# Antibody substitutions against a bacterial DUF5615 domain-containing protein

The starting design is an antibody Fv that sits against a largely helical stretch near the N-terminus of its target, a bacterial DUF5615 domain-containing protein. Nothing here is measured: structures and outcomes alike are computed.

Target sequence: MNYQKLDAGLAIALNEIENPEEPSLVVFVHTNSPLDADKITFLESFGITGVTEGKDIFTATLSVNAISELSQQPWVQYLKLSQKLRLINR

Starting design: VH: EVQLVQSGAEVKKPGESLKISCKGSGYTFTDHYIGWVRQMPGKGLEWMGMIYPDSGDTYYSEKFKVQVTISADKSISTAYLQWSSLKASDTAMYYCARVGSKKSAELDYWGQGTLVTVSS VL: DIVMTQTPLSLSVTPGQPASISCRSSQSLLNPIGRNLLHWYLQKPGQSPQLLIYEASNRASGVPDRFSGSGSGTDFTLKISRVEAEDVGVYYCMQAFKIPYTFGQGTKVEIK

Backbone model:
Amino acid sequence: MNYQKLDAGLAIALNEIENPEEPSLVVFVHTNSPLDADKITFLESFGITGVTEGKDIFTATLSVNAISELSQQPWVQYLKLSQKLRLINR
Amino acid sequence: EVQLVQSGAEVKKPGESLKISCKGSGYTFTDHYIGWVRQMPGKGLEWMGMIYPDSGDTYYSEKFKVQVTISADKSISTAYLQWSSLKASDTAMYYCARVGSKKSAELDYWGQGTLVTVSS
Amino acid sequence: DIVMTQTPLSLSVTPGQPASISCRSSQSLLNPIGRNLLHWYLQKPGQSPQLLIYEASNRASGVPDRFSGSGSGTDFTLKISRVEAEDVGVYYCMQAFKIPYTFGQGTKVEIK
């Protein structure tokens, strides 16, 4: 996990997640460069689909593990919690 | 060397406004949150909130959210704590502190404190 | 809010003897990545607080090795292996797990 790429809201929200594999956080992902096919394939490996090639920002519902992997990618600039600040109740 | 230098002590009357400052040096100011901590006379420490100077993103303790405004001017590496209308109960020492890392939010360097006295 | 409870609130120690301070949180401070978001600070008389221990057990830069932190989840301990005169002051634990961040009440350490 590269915390330098996270806002505080996201870093705090991670603390309360029980299952790090379950997608439970809605996150804005900012990229340093436009998304290409290789990056889209990488995102699809986490179940993230429908993201448009050529964009440098997208929103996805992510697990702790997916956030960790994205934060370590050199093409990911910043991850910010969407203002839905709650663990998903079931 | 990391330093946080706060503005000087203030003596105020109830109802007056106040803005105190915290100037950071010796590090990249925009890479760290700056937090504010209150210490009432003879009491412990209370976390008030924090700001990320690069984005202006702020987080408040609900206790203080309506009572103070936290802001920053990154062009001069300075964070601020501001009251629109002081109360006698605002009499306290106010510290700014740098958040060392986003992952653990430890307060690794502290300002010298600003004593605010509010009395009629 | 997470309540932090320190014991004892006051401690009088003979120089060179060990000291131990307990901090208990109202909920677990262990995050899913395995970090305990509990920090220790010392406020010496007339001074600003200073960071001693972060993430329960890591000494901050410049902190002597006679200070050690331990514990996980809800129960944490700060130990001073041999108390020196310069160690007097009020010790605070702080949780950074959840906003608002909260401090314990403080433990005043004095030399007897």

Numbering is sequential along each chain. Antibody residues are marked VH or VL, and unmarked residues belong to the target.

VH Y33 and VH Y59 rest against helical A8, while VH D57 forms a salt bridge with K80 but lies near the like charge of D7. VH K102 and VH K103 meet Y3. Further along the helix, VL I99 contacts I12, and VL N31, VL P32 and VL F97 gather around N15.

Each candidate is built from, and compared with, the best design so far, called the parent.

## 1. VL K98H

VL K98, in CDR-L3, only grazes I12 and E16. Is the histidine variant predicted to bind the target more strongly?

Prediction: No, it appears to bind far more weakly, and the parent stays. The candidate has no reliable pose to explain this, though the lysine's reach or charge may matter more than its slight contacts suggest.

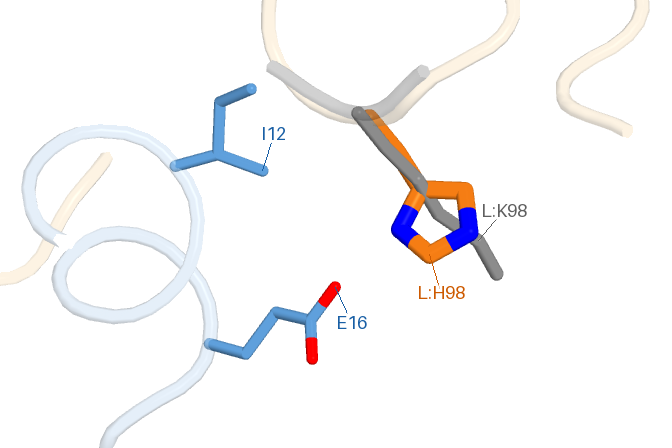
VL K98H beside I12 and E16, with the old side chain gray, the new one orange and target residues blue. In every panel, a dashed line is a polar contact in that particular model; the description keeps to bonds found in a majority of the models.

## 2. VL N31L

VL N31, in CDR-L1, lies against N15 and hydrogen-bonds to it. Is the leucine variant worth pursuing for binding?

Prediction: No, it is expected to bind far worse and is set aside. Its placement is uncertain. Leucine is close to asparagine in size, but its side chain cannot hydrogen-bond, a plausible cause of the loss.

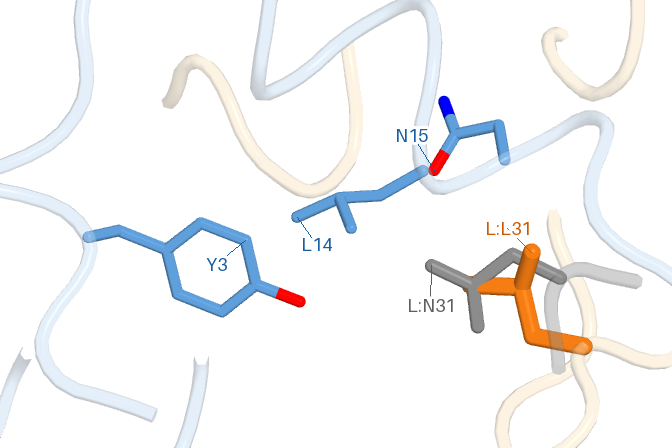
VL N31L with target Y3, L14 and N15.

## 3. VL K98G

Glycine removes the VL K98 side chain that brushes I12 and E16. Is this variant a weaker or stronger partner for the target?

Prediction: Weaker, it appears, so lysine stays. No dependable pose emerges. Since glycine and histidine both fall short, losing the long cationic side chain seems a likelier explanation than crowding.

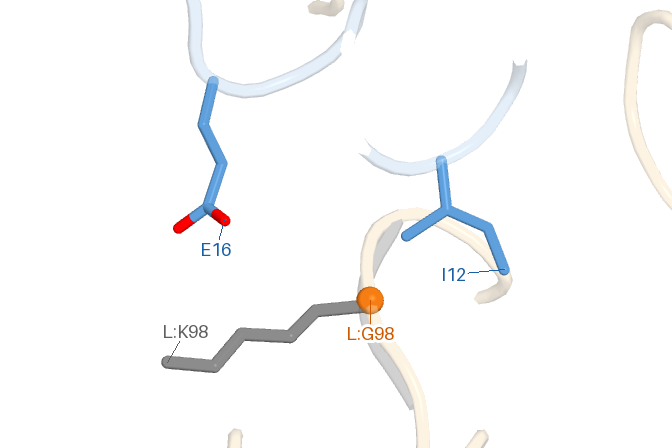
VL K98G, laid onto the parent's pose, with target I12 and E16.

## 4. VL N31H

Histidine replaces the VL N31 amide that hydrogen-bonds to N15. Does the antibody bind the target better with this substitution?

Prediction: No, modelled binding is far worse, and asparagine stays. The candidate cannot be placed with confidence. Histidine can hydrogen-bond yet fails as leucine does, suggesting that the site needs the amide's particular size and geometry.

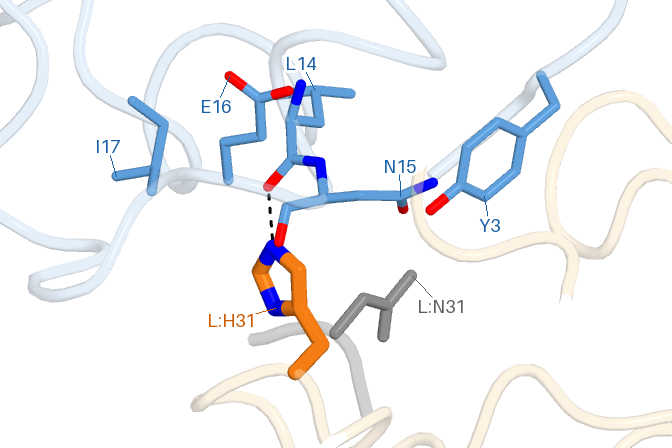
VL N31H with target Y3, L14, N15, E16 and I17.

## 5. VH Y52D

VH Y52, in CDR-H2, makes no consistent contact with the target. How does aspartate here affect complex formation?

Prediction: Complex formation is predicted to be favoured, and this candidate becomes the parent. VH D52 only skims Y78, too little to explain the gain. Shedding an unengaged ring or adding negative charge may help.

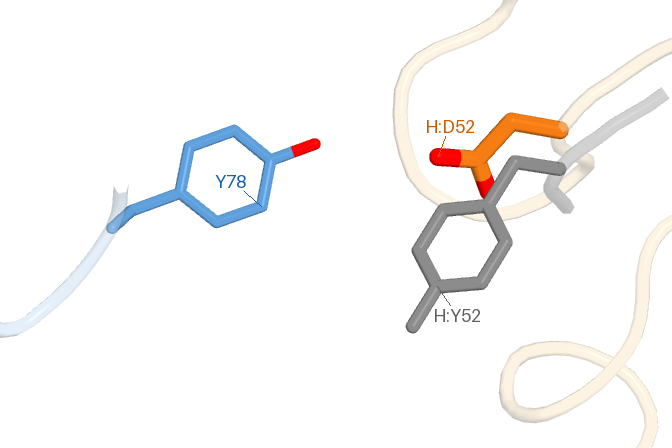
VH Y52D with target Y78.

## 6. VL A96Q

VL A96, in CDR-L3, has marginal contact with N15. Does glutamine confer improved recognition of the target?

Prediction: No, computed recognition is about the same, and alanine stays. VL Q96 touches N15 just as lightly, so its longer polar side chain apparently finds no useful partner.

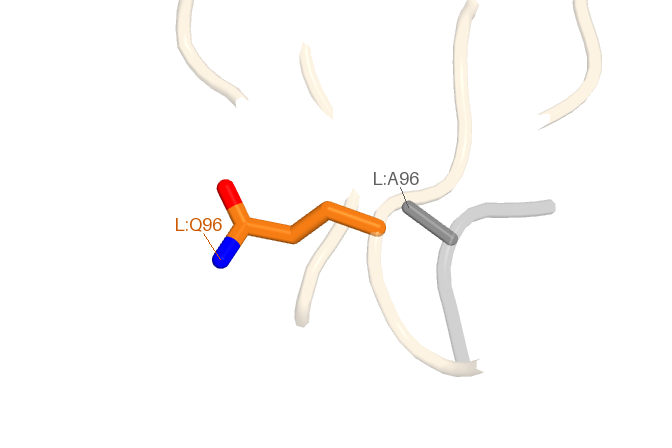
VL A96Q, with no target residue close enough to be drawn.

## 7. VH K103N

VH K103, in CDR-H3, rests against Y3. Is the asparagine variant predicted to bind the target more strongly?

Prediction: No, it appears comparable, and the parent is kept. VH N103 still lies against Y3, which suggests that this contact needs neither lysine's charge nor its full length.

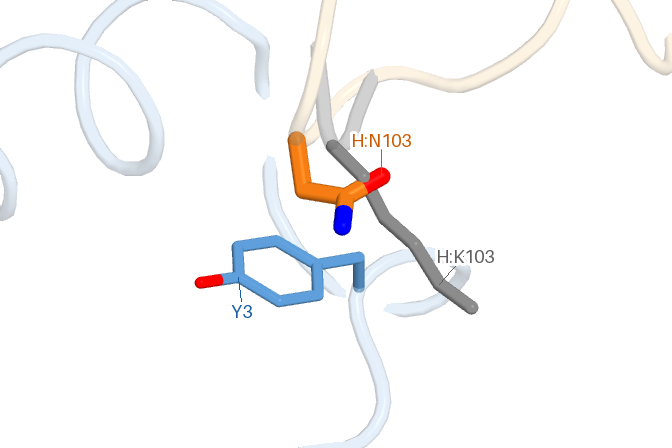
VH K103N with target Y3.

## 8. VL I33M

VL I33, in CDR-L1, just reaches M1 and Y3. Is the methionine variant worth pursuing for binding?

Prediction: Yes, it is expected to bind better, and it becomes the parent. VL M33 settles against L14 on the helix. An unbranched, flexible side chain probably reaches this hydrophobic surface more easily than isoleucine can.

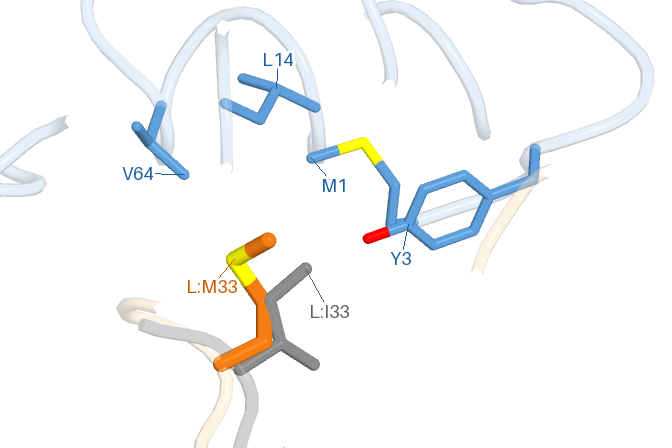
VL I33M with target M1, Y3, L14 and V64.

## 9. VH D52E

Glutamate lengthens VH D52, which grazes Y78, while keeping its charge. Is this variant a weaker or stronger partner for the target?

Prediction: Apparently neither, so aspartate stays. VH E52 has no persistent target contact, which implies that touching Y78 is not why an acid does better than tyrosine here.

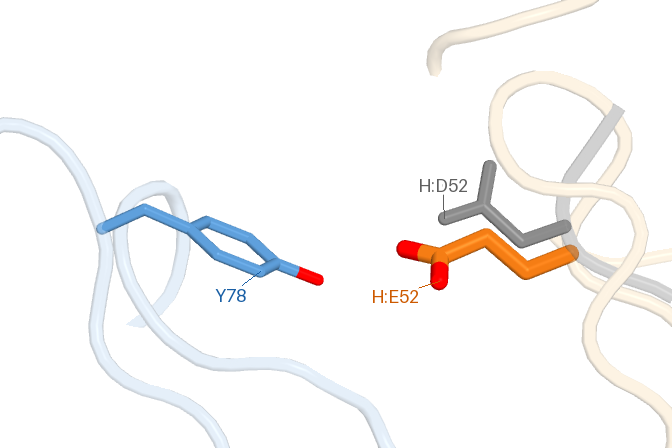
VH D52E with target Y78.

## 10. VL K98R

Arginine replaces VL K98, which lightly touches I12 and E16. Does the antibody bind the target better with this substitution?

Prediction: No, modelled binding is about the same, and lysine stays. VL R98 forms a salt bridge with E16 without a net benefit. Taken with histidine and glycine, this suggests that either long, positive side chain suits this acidic neighbourhood.

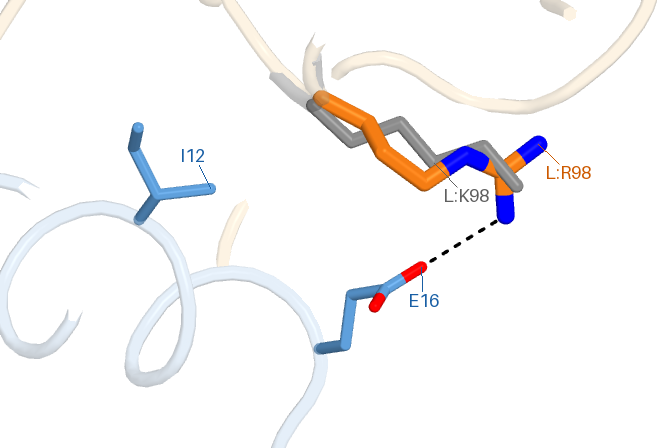
VL K98R with target I12 and E16.

## 11. VL Y101W

VL Y101, in CDR-L3, sits at the edge of I12. What does tryptophan do to complex formation?

Prediction: It is predicted to leave complex formation essentially unaffected and is not kept. The larger ring still only brushes I12. Elsewhere VL P32 gains contact with L14 while VL L37 loses N15, changes that may offset each other.

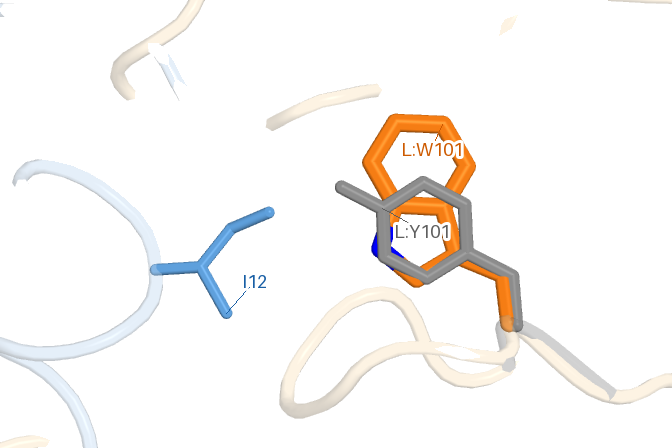
VL Y101W with target I12.

## 12. VH K102A

In the parent, VH K102 of CDR-H3 lies against Y3 and hydrogen-bonds to the L6 backbone. Does alanine confer improved recognition of the target?

Prediction: No, computed recognition worsens, and lysine stays. The antibody takes a different pose, with VH A102 only grazing A8 and I12. Lysine probably anchors the loop, its hydrocarbon stem meeting the ring and its amine reaching the backbone.

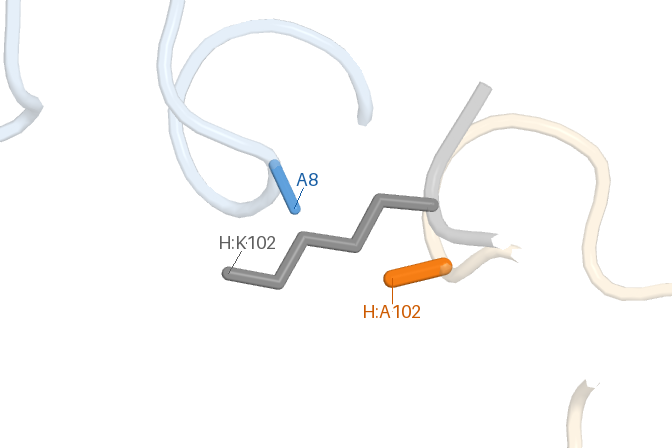
VH K102A with target A8, the parent laid onto the candidate's pose.

## 13. VH M50F

VH M50, in CDR-H2, makes faint contact with A8 and I12. Is the phenylalanine variant predicted to bind the target more strongly?

Prediction: No, it appears comparable, so methionine stays. VH F50 presses against A8, while VL P32 gains packing with L14 and VL K98 with E16. The contacts do not explain why this brings no benefit.

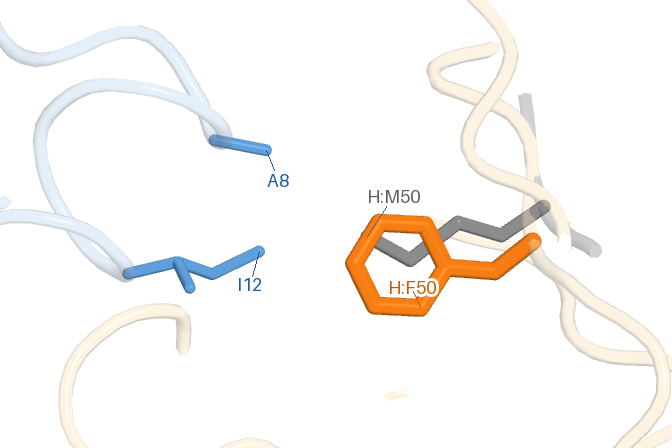
VH M50F with target A8 and I12.

## 14. VL F97N

VL F97, in CDR-L3, lies over N15 and E16, and its backbone hydrogen-bonds to N15. Is the asparagine variant worth pursuing for binding?

Prediction: No, it is expected to bind worse and is dropped. VL N97 scarcely reaches N15 and E16, probably because it is too small to replace the ring. VH Y33, VH M50 and VH Y59 gain packing against I12, but VH Y33 loses its hydrogen bond to the A8 backbone, and VH D57 parts from both K80 and D7.

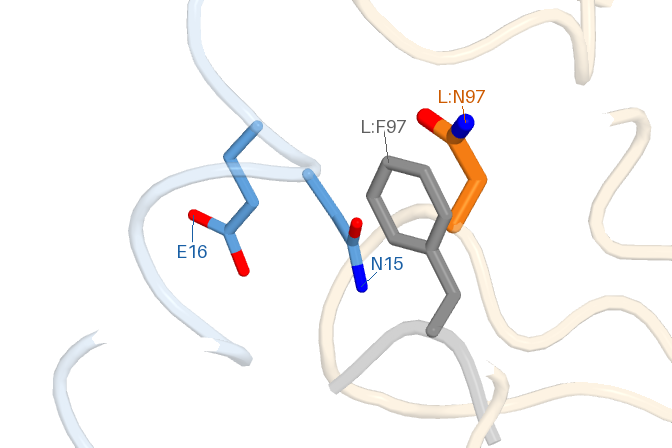
VL F97N with target N15 and E16.

## 15. VH K103Y

Tyrosine puts an aromatic ring where VH K103 meets Y3. Is this variant a weaker or stronger partner for the target?

Prediction: Weaker, it appears, and the parent stands. VH Y103 still contacts Y3, but VH K102 loses its packing there, VL R35 its hydrogen bond to Y3, and VL L37 its contact with N15. Because asparagine is tolerated, bulk that disturbs the neighbours is a likelier cause than lost charge.

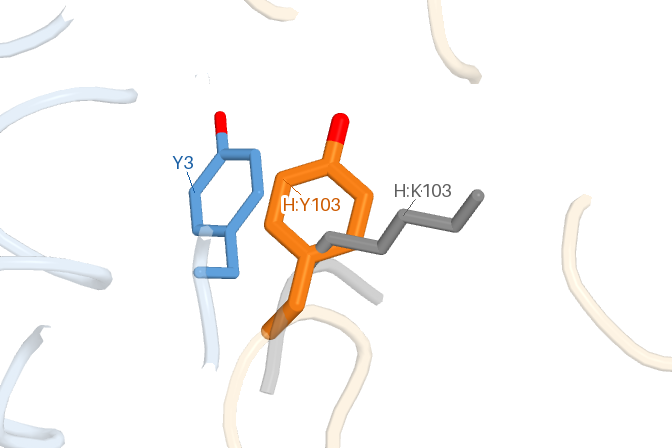
VH K103Y with target Y3.

## 16. VL F97R

Arginine replaces VL F97, which covers N15 and E16 and hydrogen-bonds to N15 through its backbone. Does the antibody bind the target better with this substitution?

Prediction: Yes, modelled binding is better, and this candidate becomes the parent. VL R97 hydrogen-bonds to the backbones of N15 and I17 and forms a salt bridge with E18, in the loop beyond the helix.

The pose shifts. VH Y33 and VH M50 close onto I12, VH Y33 trades the A8 backbone for that of G9 as its hydrogen-bond partner, and VH D57 leaves D7 and K80. Much of this also happens with asparagine, so the gain more likely comes from arginine's reach and charge, which suit the exposed carbonyls and acidic side chains at the helix end.

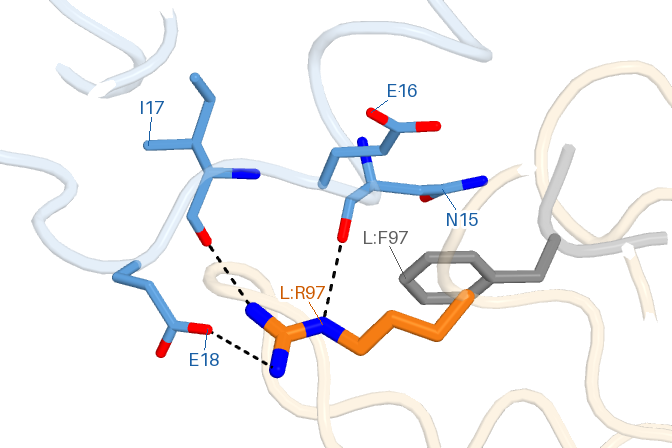
VL F97R with target N15, E16, I17 and E18.

## Which design comes out best?

The best design carries VH Y52D + VL I33M + VL F97R. It is predicted to bind far better than the starting design, though confidence in its modelled interface is moderate.

Final design: VH: EVQLVQSGAEVKKPGESLKISCKGSGYTFTDHYIGWVRQMPGKGLEWMGMIDPDSGDTYYSEKFKVQVTISADKSISTAYLQWSSLKASDTAMYYCARVGSKKSAELDYWGQGTLVTVSS VL: DIVMTQTPLSLSVTPGQPASISCRSSQSLLNPMGRNLLHWYLQKPGQSPQLLIYEASNRASGVPDRFSGSGSGTDFTLKISRVEAEDVGVYYCMQARKIPYTFGQGTKVEIK

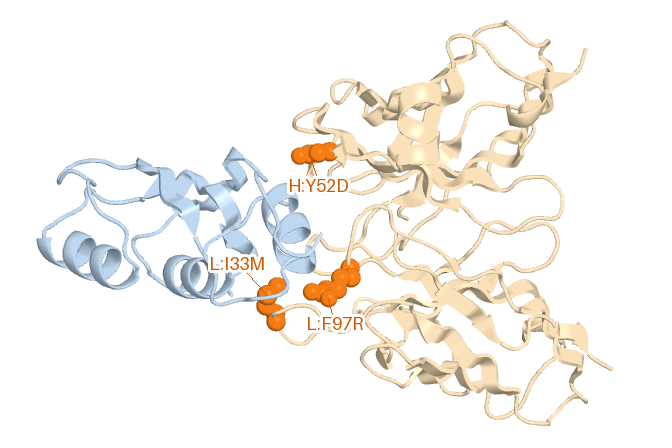
The whole final complex, with the target pale blue, the antibody pale orange and the side chains of VH Y52D + VL I33M + VL F97R as orange spheres.

## What does this target want from a binder?

The predictions favour a polar grip on the end of the helix: asparagine at VL 31 for N15, arginine at VL 97 for the nearby backbone and E18, and lysine or arginine at VL 98 beside E16.

Along the helix they favour hydrophobic contact, with VL M33 against L14 and VH Y33, VH M50 and VH Y59 around I12. Near Y3, they favour lysine at VH 102 to reach the target backbone, while VH 103 accepts lysine or asparagine. At VH 52, either acid is preferable to tyrosine, for reasons the contacts leave open.

The predictions argue against leucine or histidine at VL 31, histidine or glycine at VL 98, asparagine at VL 97, alanine at VH 102 and a bulky tyrosine at VH 103. The larger side chains tried at VL 96, VL 101 and VH 50 offer no predicted advantage.